Designing a minibinder against tRNA-specific adenosine deaminase

The target is tRNA-specific adenosine deaminase from Pseudomonadota, an enzyme that converts adenosine to inosine in tRNA. The starting design is a minibinder of 78 residues. All structures and binding outcomes described here are computational estimates, and none has been measured.

Target sequence: MSTEQTDQQWMRQALDLAQHAADLGEVPVGALVVLDGQIIGRGWNRPITGHDPCAHAEVIALREAALAVQNYRLVNADLYVTLEPCMMCAGAIVHARIRRVIYGALEPKAGALSVSFKRSRWRISITSPT

Starting design: MIRYLLNAEGMTLEEAREYYRRMAGPEVDVFRGDDGEVYVEIPERASYRTRAAVKFALLKQEFQPDFPARVRRFLRRR

The predicted pose of the binder on its target:
Amino acid sequence: MSTEQTDQQWMRQALDLAQHAADLGEVPVGALVVLDGQIIGRGWNRPITGHDPCAHAEVIALREAALAVQNYRLVNADLYVTLEPCMMCAGAIVHARIRRVIYGALEPKAGALSVSFKRSRWRISITSPT
Amino acid sequence: MIRYLLNAEGMTLEEAREYYRRMAGPEVDVFRGDDGEVYVEIPERASYRTRAAVKFALLKQEFQPDFPARVRRFLRRR
């Protein structure tokens, strides 16, 4: 199975987590942390129901993953998230030493009447921090 | 206005428009542009919830099999 096909399958599972958030009245964001072909952390967005401004899908998935490996450094792990991370989550991702962030993104065209598109199902950002 | 290209294969414009409005709210529109392509469009100042819901719907279309049938099933609910 190619790397793209594998990333697609992980993203589908992140979408299921996003659906769970939606079913609870939350903004629909889901995230997975994957290490060595295994999901080690899962999260869905819940700042409203959890009364926690930091309870984004990414942060929850990172916390679960860190507990699973007993280390806050998740070296060589990949993060799959259904929406581009905000600044808070990006900081957590860098601090956790995540290797790759795969996020669901579309390249919108700004401006009401002009059309420019580049179909992109996701973007990859490599965060190789020291 | 922010526009995203929409793949409307297997759906009418009316089906797609109703789906996106139910998913993301009344500010959302779906239309065929002068270039013949179909777009989903939201105001630049749309809420984070609206923007995220539109992107969620678009992403589901890319990854869910039989998406048009899922849309029609969703639309039949009251």

The binder lays its second helix across the target. At one end, binder Y48 and R49 rest on target V27, and R49 hydrogen bonds to the backbone of target G25. In the middle, binder F56 and L59 meet target L15, while binder K60 hydrogen bonds to target Q19. At the far end, binder F63 sits among target Q8, M11, R12, L15 and W122. Each step mutates the template, meaning the best design so far, and is judged against it. Residues belong to the binder unless marked as the target's.

Step 1. R49N with F56E is predicted to be severely damaging. In the template, R49 reaches the backbone of target G25, and the F56 ring lies against target L15, A18, Q19 and P28. The variant has no reliable pose, so its contacts are unknown. Asparagine may be too short for that hydrogen bond, and glutamate would bring charge to a largely nonpolar patch. The template stays.

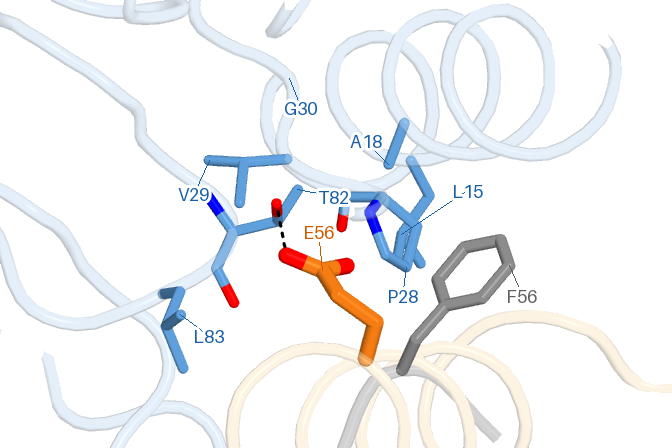
F56E beside target L15, A18, P28 and L83, with the old side chain gray, the new one orange and target residues blue, as in every close-up. Each close-up shows one of several predicted models, with close polar atoms joined by dashes; a bond that most other predictions lack is treated as absent in the text.

Step 2. E37R with F63L is computed to be favorable. Position 37, on the third strand, makes no stable contact with either side chain. L63 retains the packing on target Q8, M11 and L15 and the backbone hydrogen bond to target R12, but trades packing on target R12 and W122 for target F117. The pose shifts: K55 meets target L106, and L59 exchanges target G104 for F117. A smaller hydrophobic residue may let the helix settle better, although the charge reversal could also contribute. Both mutations enter the template.

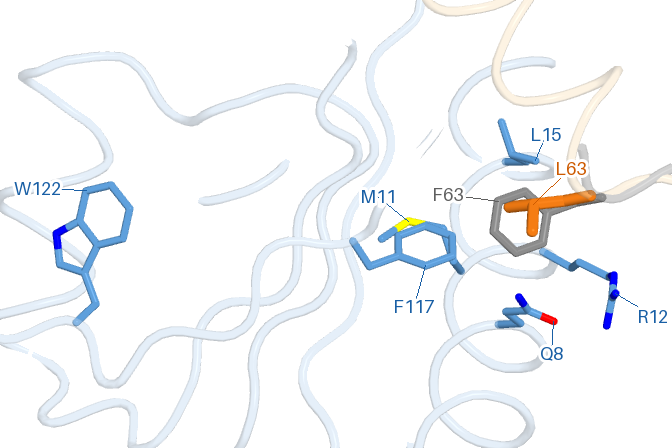
F63L among target Q8, M11, R12, L15, F117 and W122.

Step 3. Y48R, F56V, L59T and L63A together are predicted to be highly damaging. All lie on the second helix. R48 loses target L83, V56 loses target A18 and Q19, and T59 gives up target T82 and F117. A63 keeps its backbone hydrogen bond but no longer packs on target Q8, M11, L15 or F117. The binder shifts and finds other contacts, including target W122, which apparently cannot make up for so much lost nonpolar bulk. None of the mutations is kept.

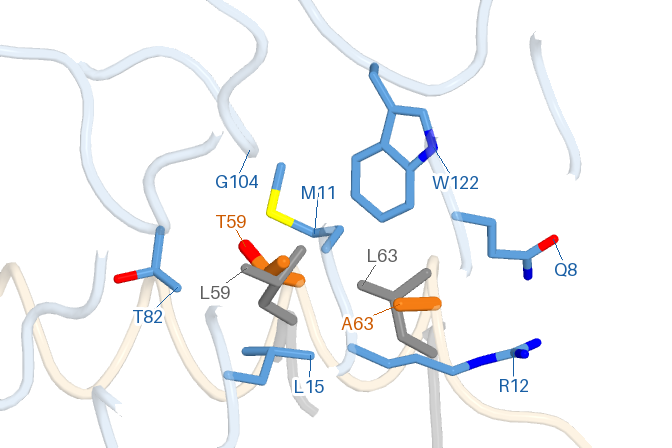
L59T and L63A near target M11, R12, L15, T82 and W122.

Step 4. For D35E with L59E, the computed outcome is strongly unfavorable. Loop position 35 has no lasting target contact before or after. L59 packs on target M11, L15, T82 and F117, whereas E59 touches target L15 and W122. Position 59 is the likelier cause, since a carboxylate must shed water to enter these mostly nonpolar surroundings. The template is unchanged.

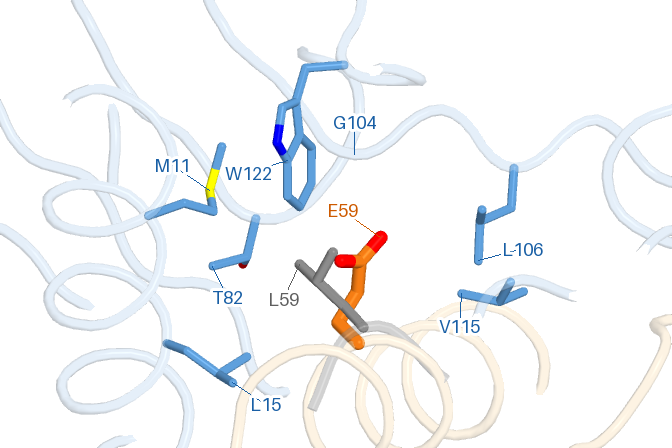
L59E with target M11, L15, T82 and W122.

Step 5. Combining F56M and L59K is predicted to be very damaging. These neighbors on one face of the helix both cover target L15 in the template, and after mutation no dependable pose emerges. Methionine is hydrophobic but lacks a ring's broad face, and lysine brings a charge toward target M11 and F117. Either could be responsible, and both are discarded.

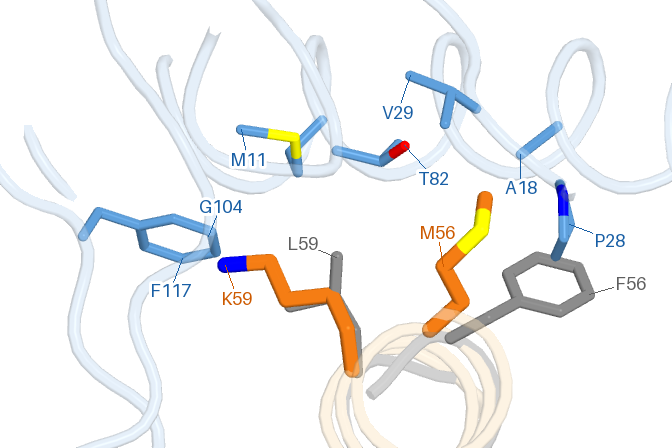
F56M and L59K laid onto the template's pose, near target M11, A18, P28, T82 and F117.

Step 6. F56P with L59H is computed to be highly unfavorable. The model cannot place this variant with confidence, so what becomes of the packing around target L15 is unknown. Proline lacks the backbone NH that a helix needs and may distort it, while histidine is more polar than the leucine it replaces. The template stands.

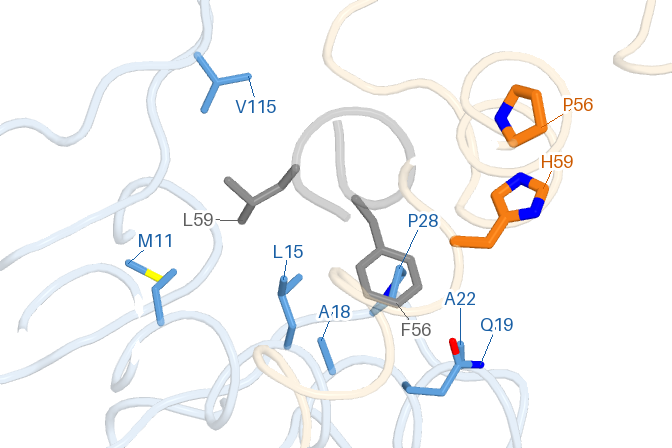
F56P and L59H laid onto the template's pose, near target M11, L15, A18, Q19 and P28.

Step 7. Y4L with L59A is predicted to be damaging. On the first strand, Y4 spans target L106, P108 and L113, but L4 reaches only target L106. A59 keeps target L15 and meets target W122, losing target M11, T82 and F117. The pose moves, and L5 gains a backbone hydrogen bond to target R121. Smaller side chains probably leave both sites underfilled, although the penalty is milder than in the earlier steps that changed L59. Neither mutation is retained.

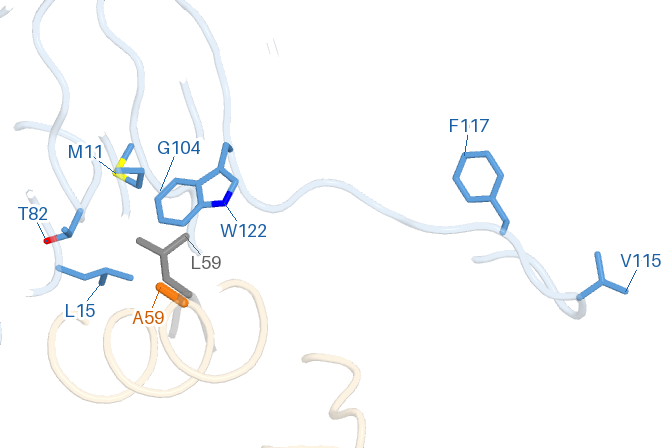
L59A among target M11, L15, T82, F117 and W122.

Step 8. The pair R3S and R49T is computed to be unfavorable. R3, on the first strand, only grazes target P108, and S3 forms a backbone-to-backbone hydrogen bond with target K109. T49, however, loses the bond to target G25 and scarcely reaches target V27, while L59 loses target F117. Arginine's length seems useful here, letting its stem pack while its tip donates a hydrogen bond. The template remains.

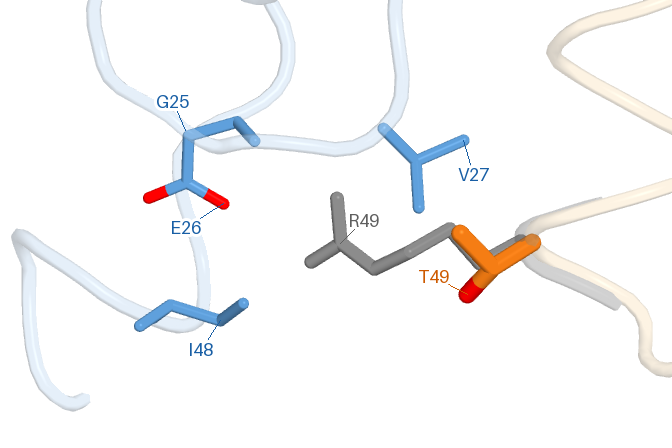
R49T beside target G25, E26 and V27.

Step 9. L58I with L63F is predicted to be damaging. On the second helix, I58 packs on target L106 as L58 does. F63 keeps the leucine's contacts and adds packing on target R12, and L59 regains target G104. These contacts do not explain the result. Together with step 2, it suggests that leucine suits position 63 better, though isoleucine's lower helix propensity could also matter. Both leucines stay.

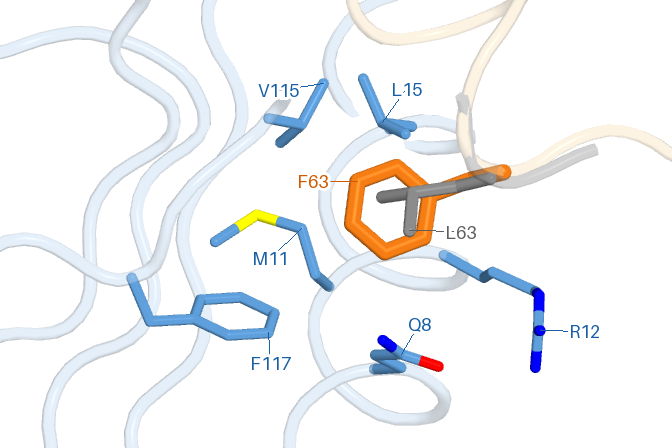
L63F among target Q8, M11, R12, L15 and F117.

Step 10. L59E with L63I gives a strongly unfavorable computed outcome. The template's leucines share target M11, L15 and F117, but the variant has no trustworthy pose to compare. Glutamate at 59 also features in step 4 and may be enough to account for the loss, so little can be concluded about isoleucine at 63. The template carries on.

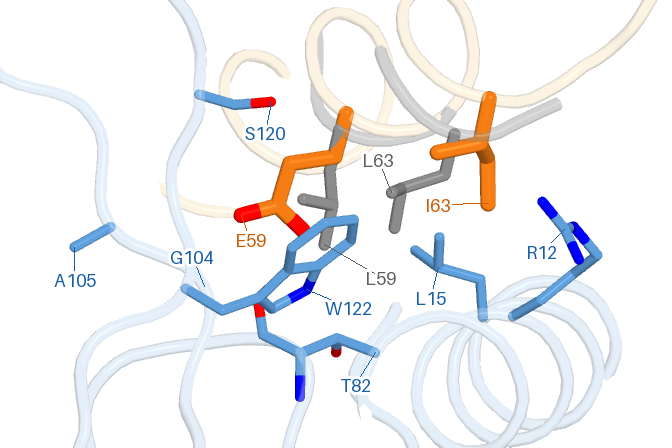
L59E and L63I near target R12, L15, T82, G104 and W122.

Step 11. E44D with Q64F is predicted to be advantageous. Loop position 44 forms no persistent contact in either version. Q64, just past the second helix, has none either, but F64 packs on target R12 and L15. The pose shifts, and R70 on the third helix forms a salt bridge with target D16. The ring plausibly extends the nonpolar interface over the leucine and the arginine's aliphatic stem, although it is not tested alone. Both mutations are carried forward.

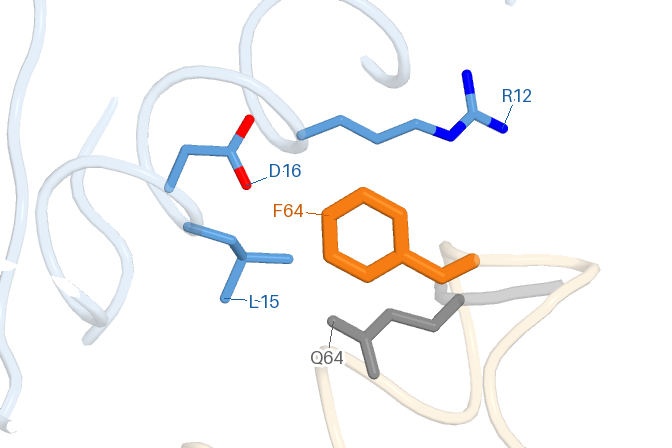
Q64F beside target R12, L15 and D16.

Step 12. L59I with Q61H is computed to be very unfavorable. Position 61, on the second helix, makes no stable contact as either residue. L59 now packs on target M11, L15 and T82, whereas I59 meets target L15, V115 and F117. R3 and Y39 gain contacts with target L113 and A112, respectively, but L58 loses target L106. Isoleucine is as large and nonpolar as leucine, so the result suggests that shape also matters at 59. The template is retained.

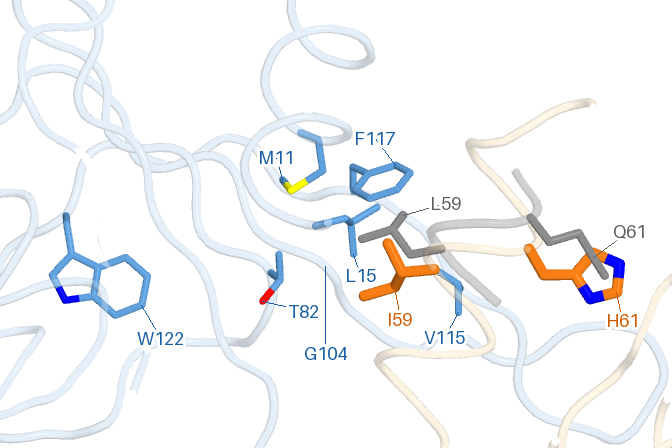
L59I and Q61H with target M11, L15, T82, V115 and F117.

Step 13. I42M, K60M, E62A and R73A together are predicted to be advantageous. Positions 42, on the third strand, and 73, on the third helix, have no lasting contacts before or after. M60 keeps the lysine's packing on target L15 but gives up its hydrogen bond to target Q19. A62 packs on target V115, where the glutamate had no stable partner. In the shifted pose, L5, M23 and A53 meet target G111, A22 and P28, respectively, while L59 loses target M11 and T82. Removing charges beside nonpolar surface may help, but no single mutation can be credited. All four join the template.

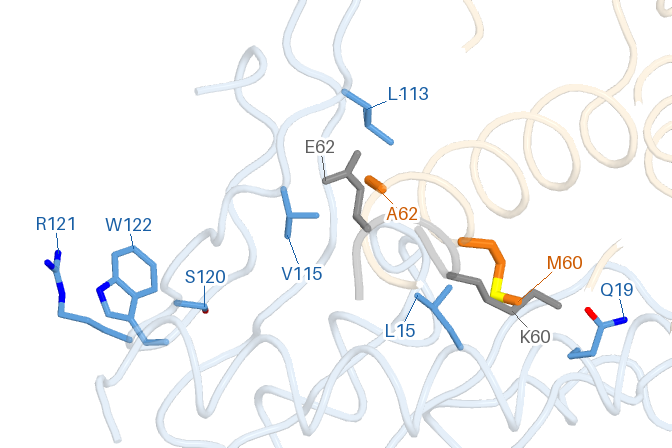
K60M and E62A near target L15, Q19, L113 and V115.

Step 14. A52S with F56Y is predicted to be severely damaging. On the second helix, both A52 and S52 only brush target V27 and L83. Y56 still packs on target L15, A18 and P28, and now hydrogen bonds to target Q19. Elsewhere, L5 loses target G111 and Y48 loses target L83. The added hydroxyls may crowd the fit or cost more to strip of water than the new bond repays. Neither mutation is adopted.

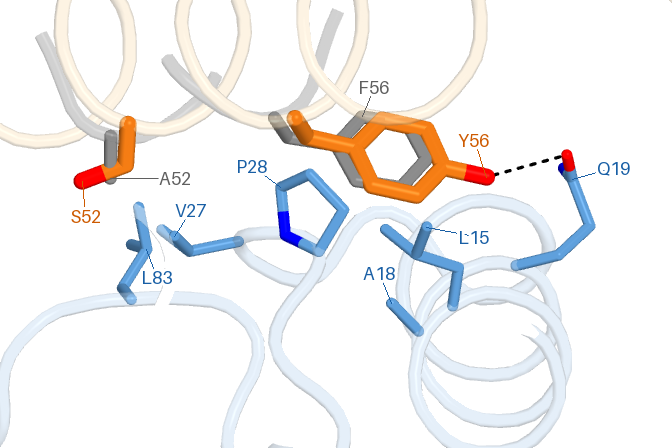
A52S and F56Y among target L15, A18, Q19, V27, P28 and L83.

Step 15. M23Y with Y48P is computed to be strongly unfavorable. On the first helix, Y23 keeps the methionine's contact with target A22, packs on target Q19, and hydrogen bonds to target Q19 and D23. P48, however, loses the tyrosine's hold on target V27 and L83. That loss probably outweighs the gains, and may mask any benefit of Y23. The template is unchanged.

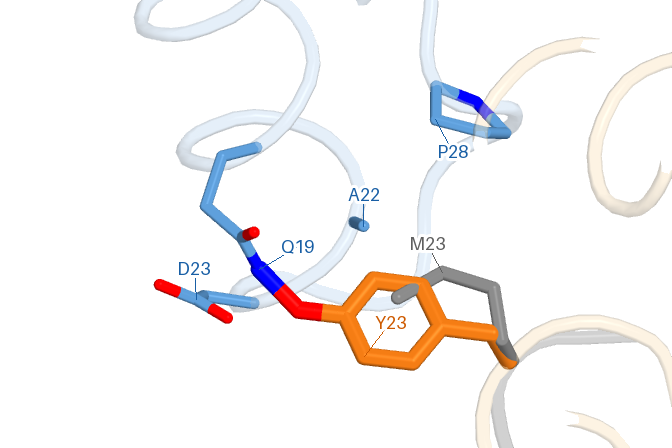
M23Y beside target Q19, A22, D23 and P28.

Step 16. The set R49S, F56I, L58F and F64Y is predicted to be highly damaging. S49 loses the hydrogen bond to target G25 and most of the contact with target V27. I56 trades target A18 and Q19 for target T82 and L83, while F58 keeps target L106 and L113. Y64 adds hydrogen bonds to target D16 and the backbone of target R12. Y48 lets go of target V27 and L83, so a loosened helix end is a plausible cause, though the mutations cannot be separated. The template stays.

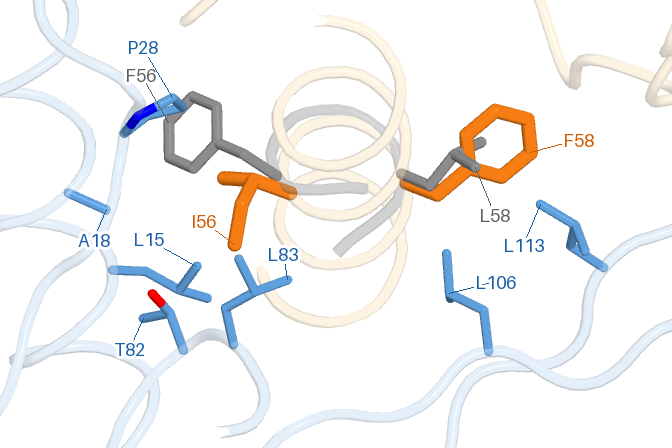
F56I and L58F near target L15, A18, P28, T82, L83, L106 and L113.

Step 17. L5F, A53M, A62F and F74W together are computed to be very unfavorable. F5 moves from target G111 to target A112 and L113. M53 keeps target P28, but F62 only skims target V115, on which alanine packs. W74, on the third helix, turns a faint contact with target D23 into a hydrogen bond. Meanwhile, M23 loses target A22 and Y48 loses target L83. Every side chain grows, and the extra bulk may disturb a close fit. None is carried forward.

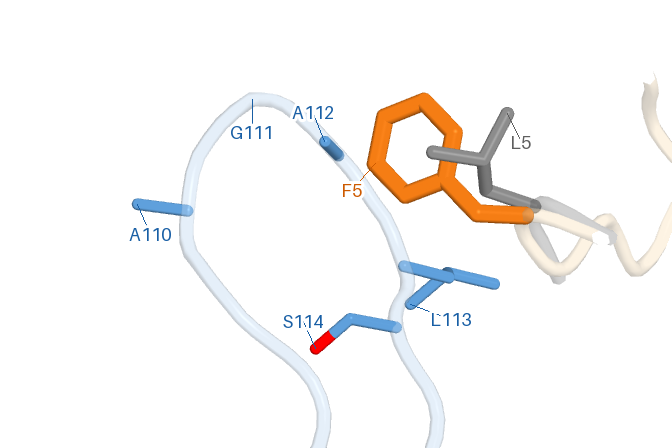
L5F beside target G111, A112 and L113.

The best design overall is the template from step 13, carrying E37R, I42M, E44D, K60M, E62A, F63L, Q64F and R73A. It is predicted to bind far better than the starting design, and its interface is modelled with confidence.

Final design: MIRYLLNAEGMTLEEAREYYRRMAGPEVDVFRGDDGRVYVEMPDRASYRTRAAVKFALLMQALFPDFPARVRAFLRRR

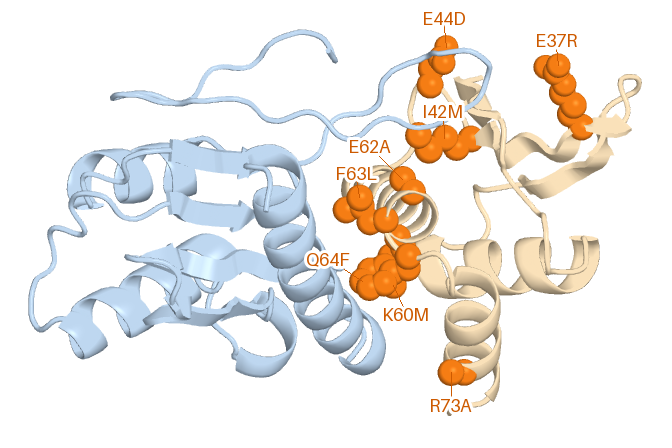
The whole final complex, with the target pale blue, the binder pale orange and side chains that differ from the start shown as orange spheres.

For this target, the predictions favor a helix with a well-fitted nonpolar face centered on target L15. F56 supplies an aromatic ring against target L15, A18, Q19 and P28, and L59 fits among target L15, G104 and V115. Every variant that replaces either is predicted to bind less well, even with tyrosine or isoleucine, although each also carries other mutations. The favored face continues with methionine at 60, a small alanine at 62 against target V115, leucine at 63 against target Q8, M11 and L15, and phenylalanine at 64 over target R12 and L15.

At the helix's other end, the predictions favor a ring at 48 on target V27 and L83, and a long arginine at 49 that reaches the backbone of target G25. Y4, K55 and L58 cover target L106, while R70 and R77 form salt bridges with target D16 and D23 at the rim. The modelled results argue against charge at 56 or 59, proline in the binding helix, shrinking the main contact residues, and enlarging several close-fitting side chains at once. They also favor preserving this packing over adding hydrogen bonds at its expense.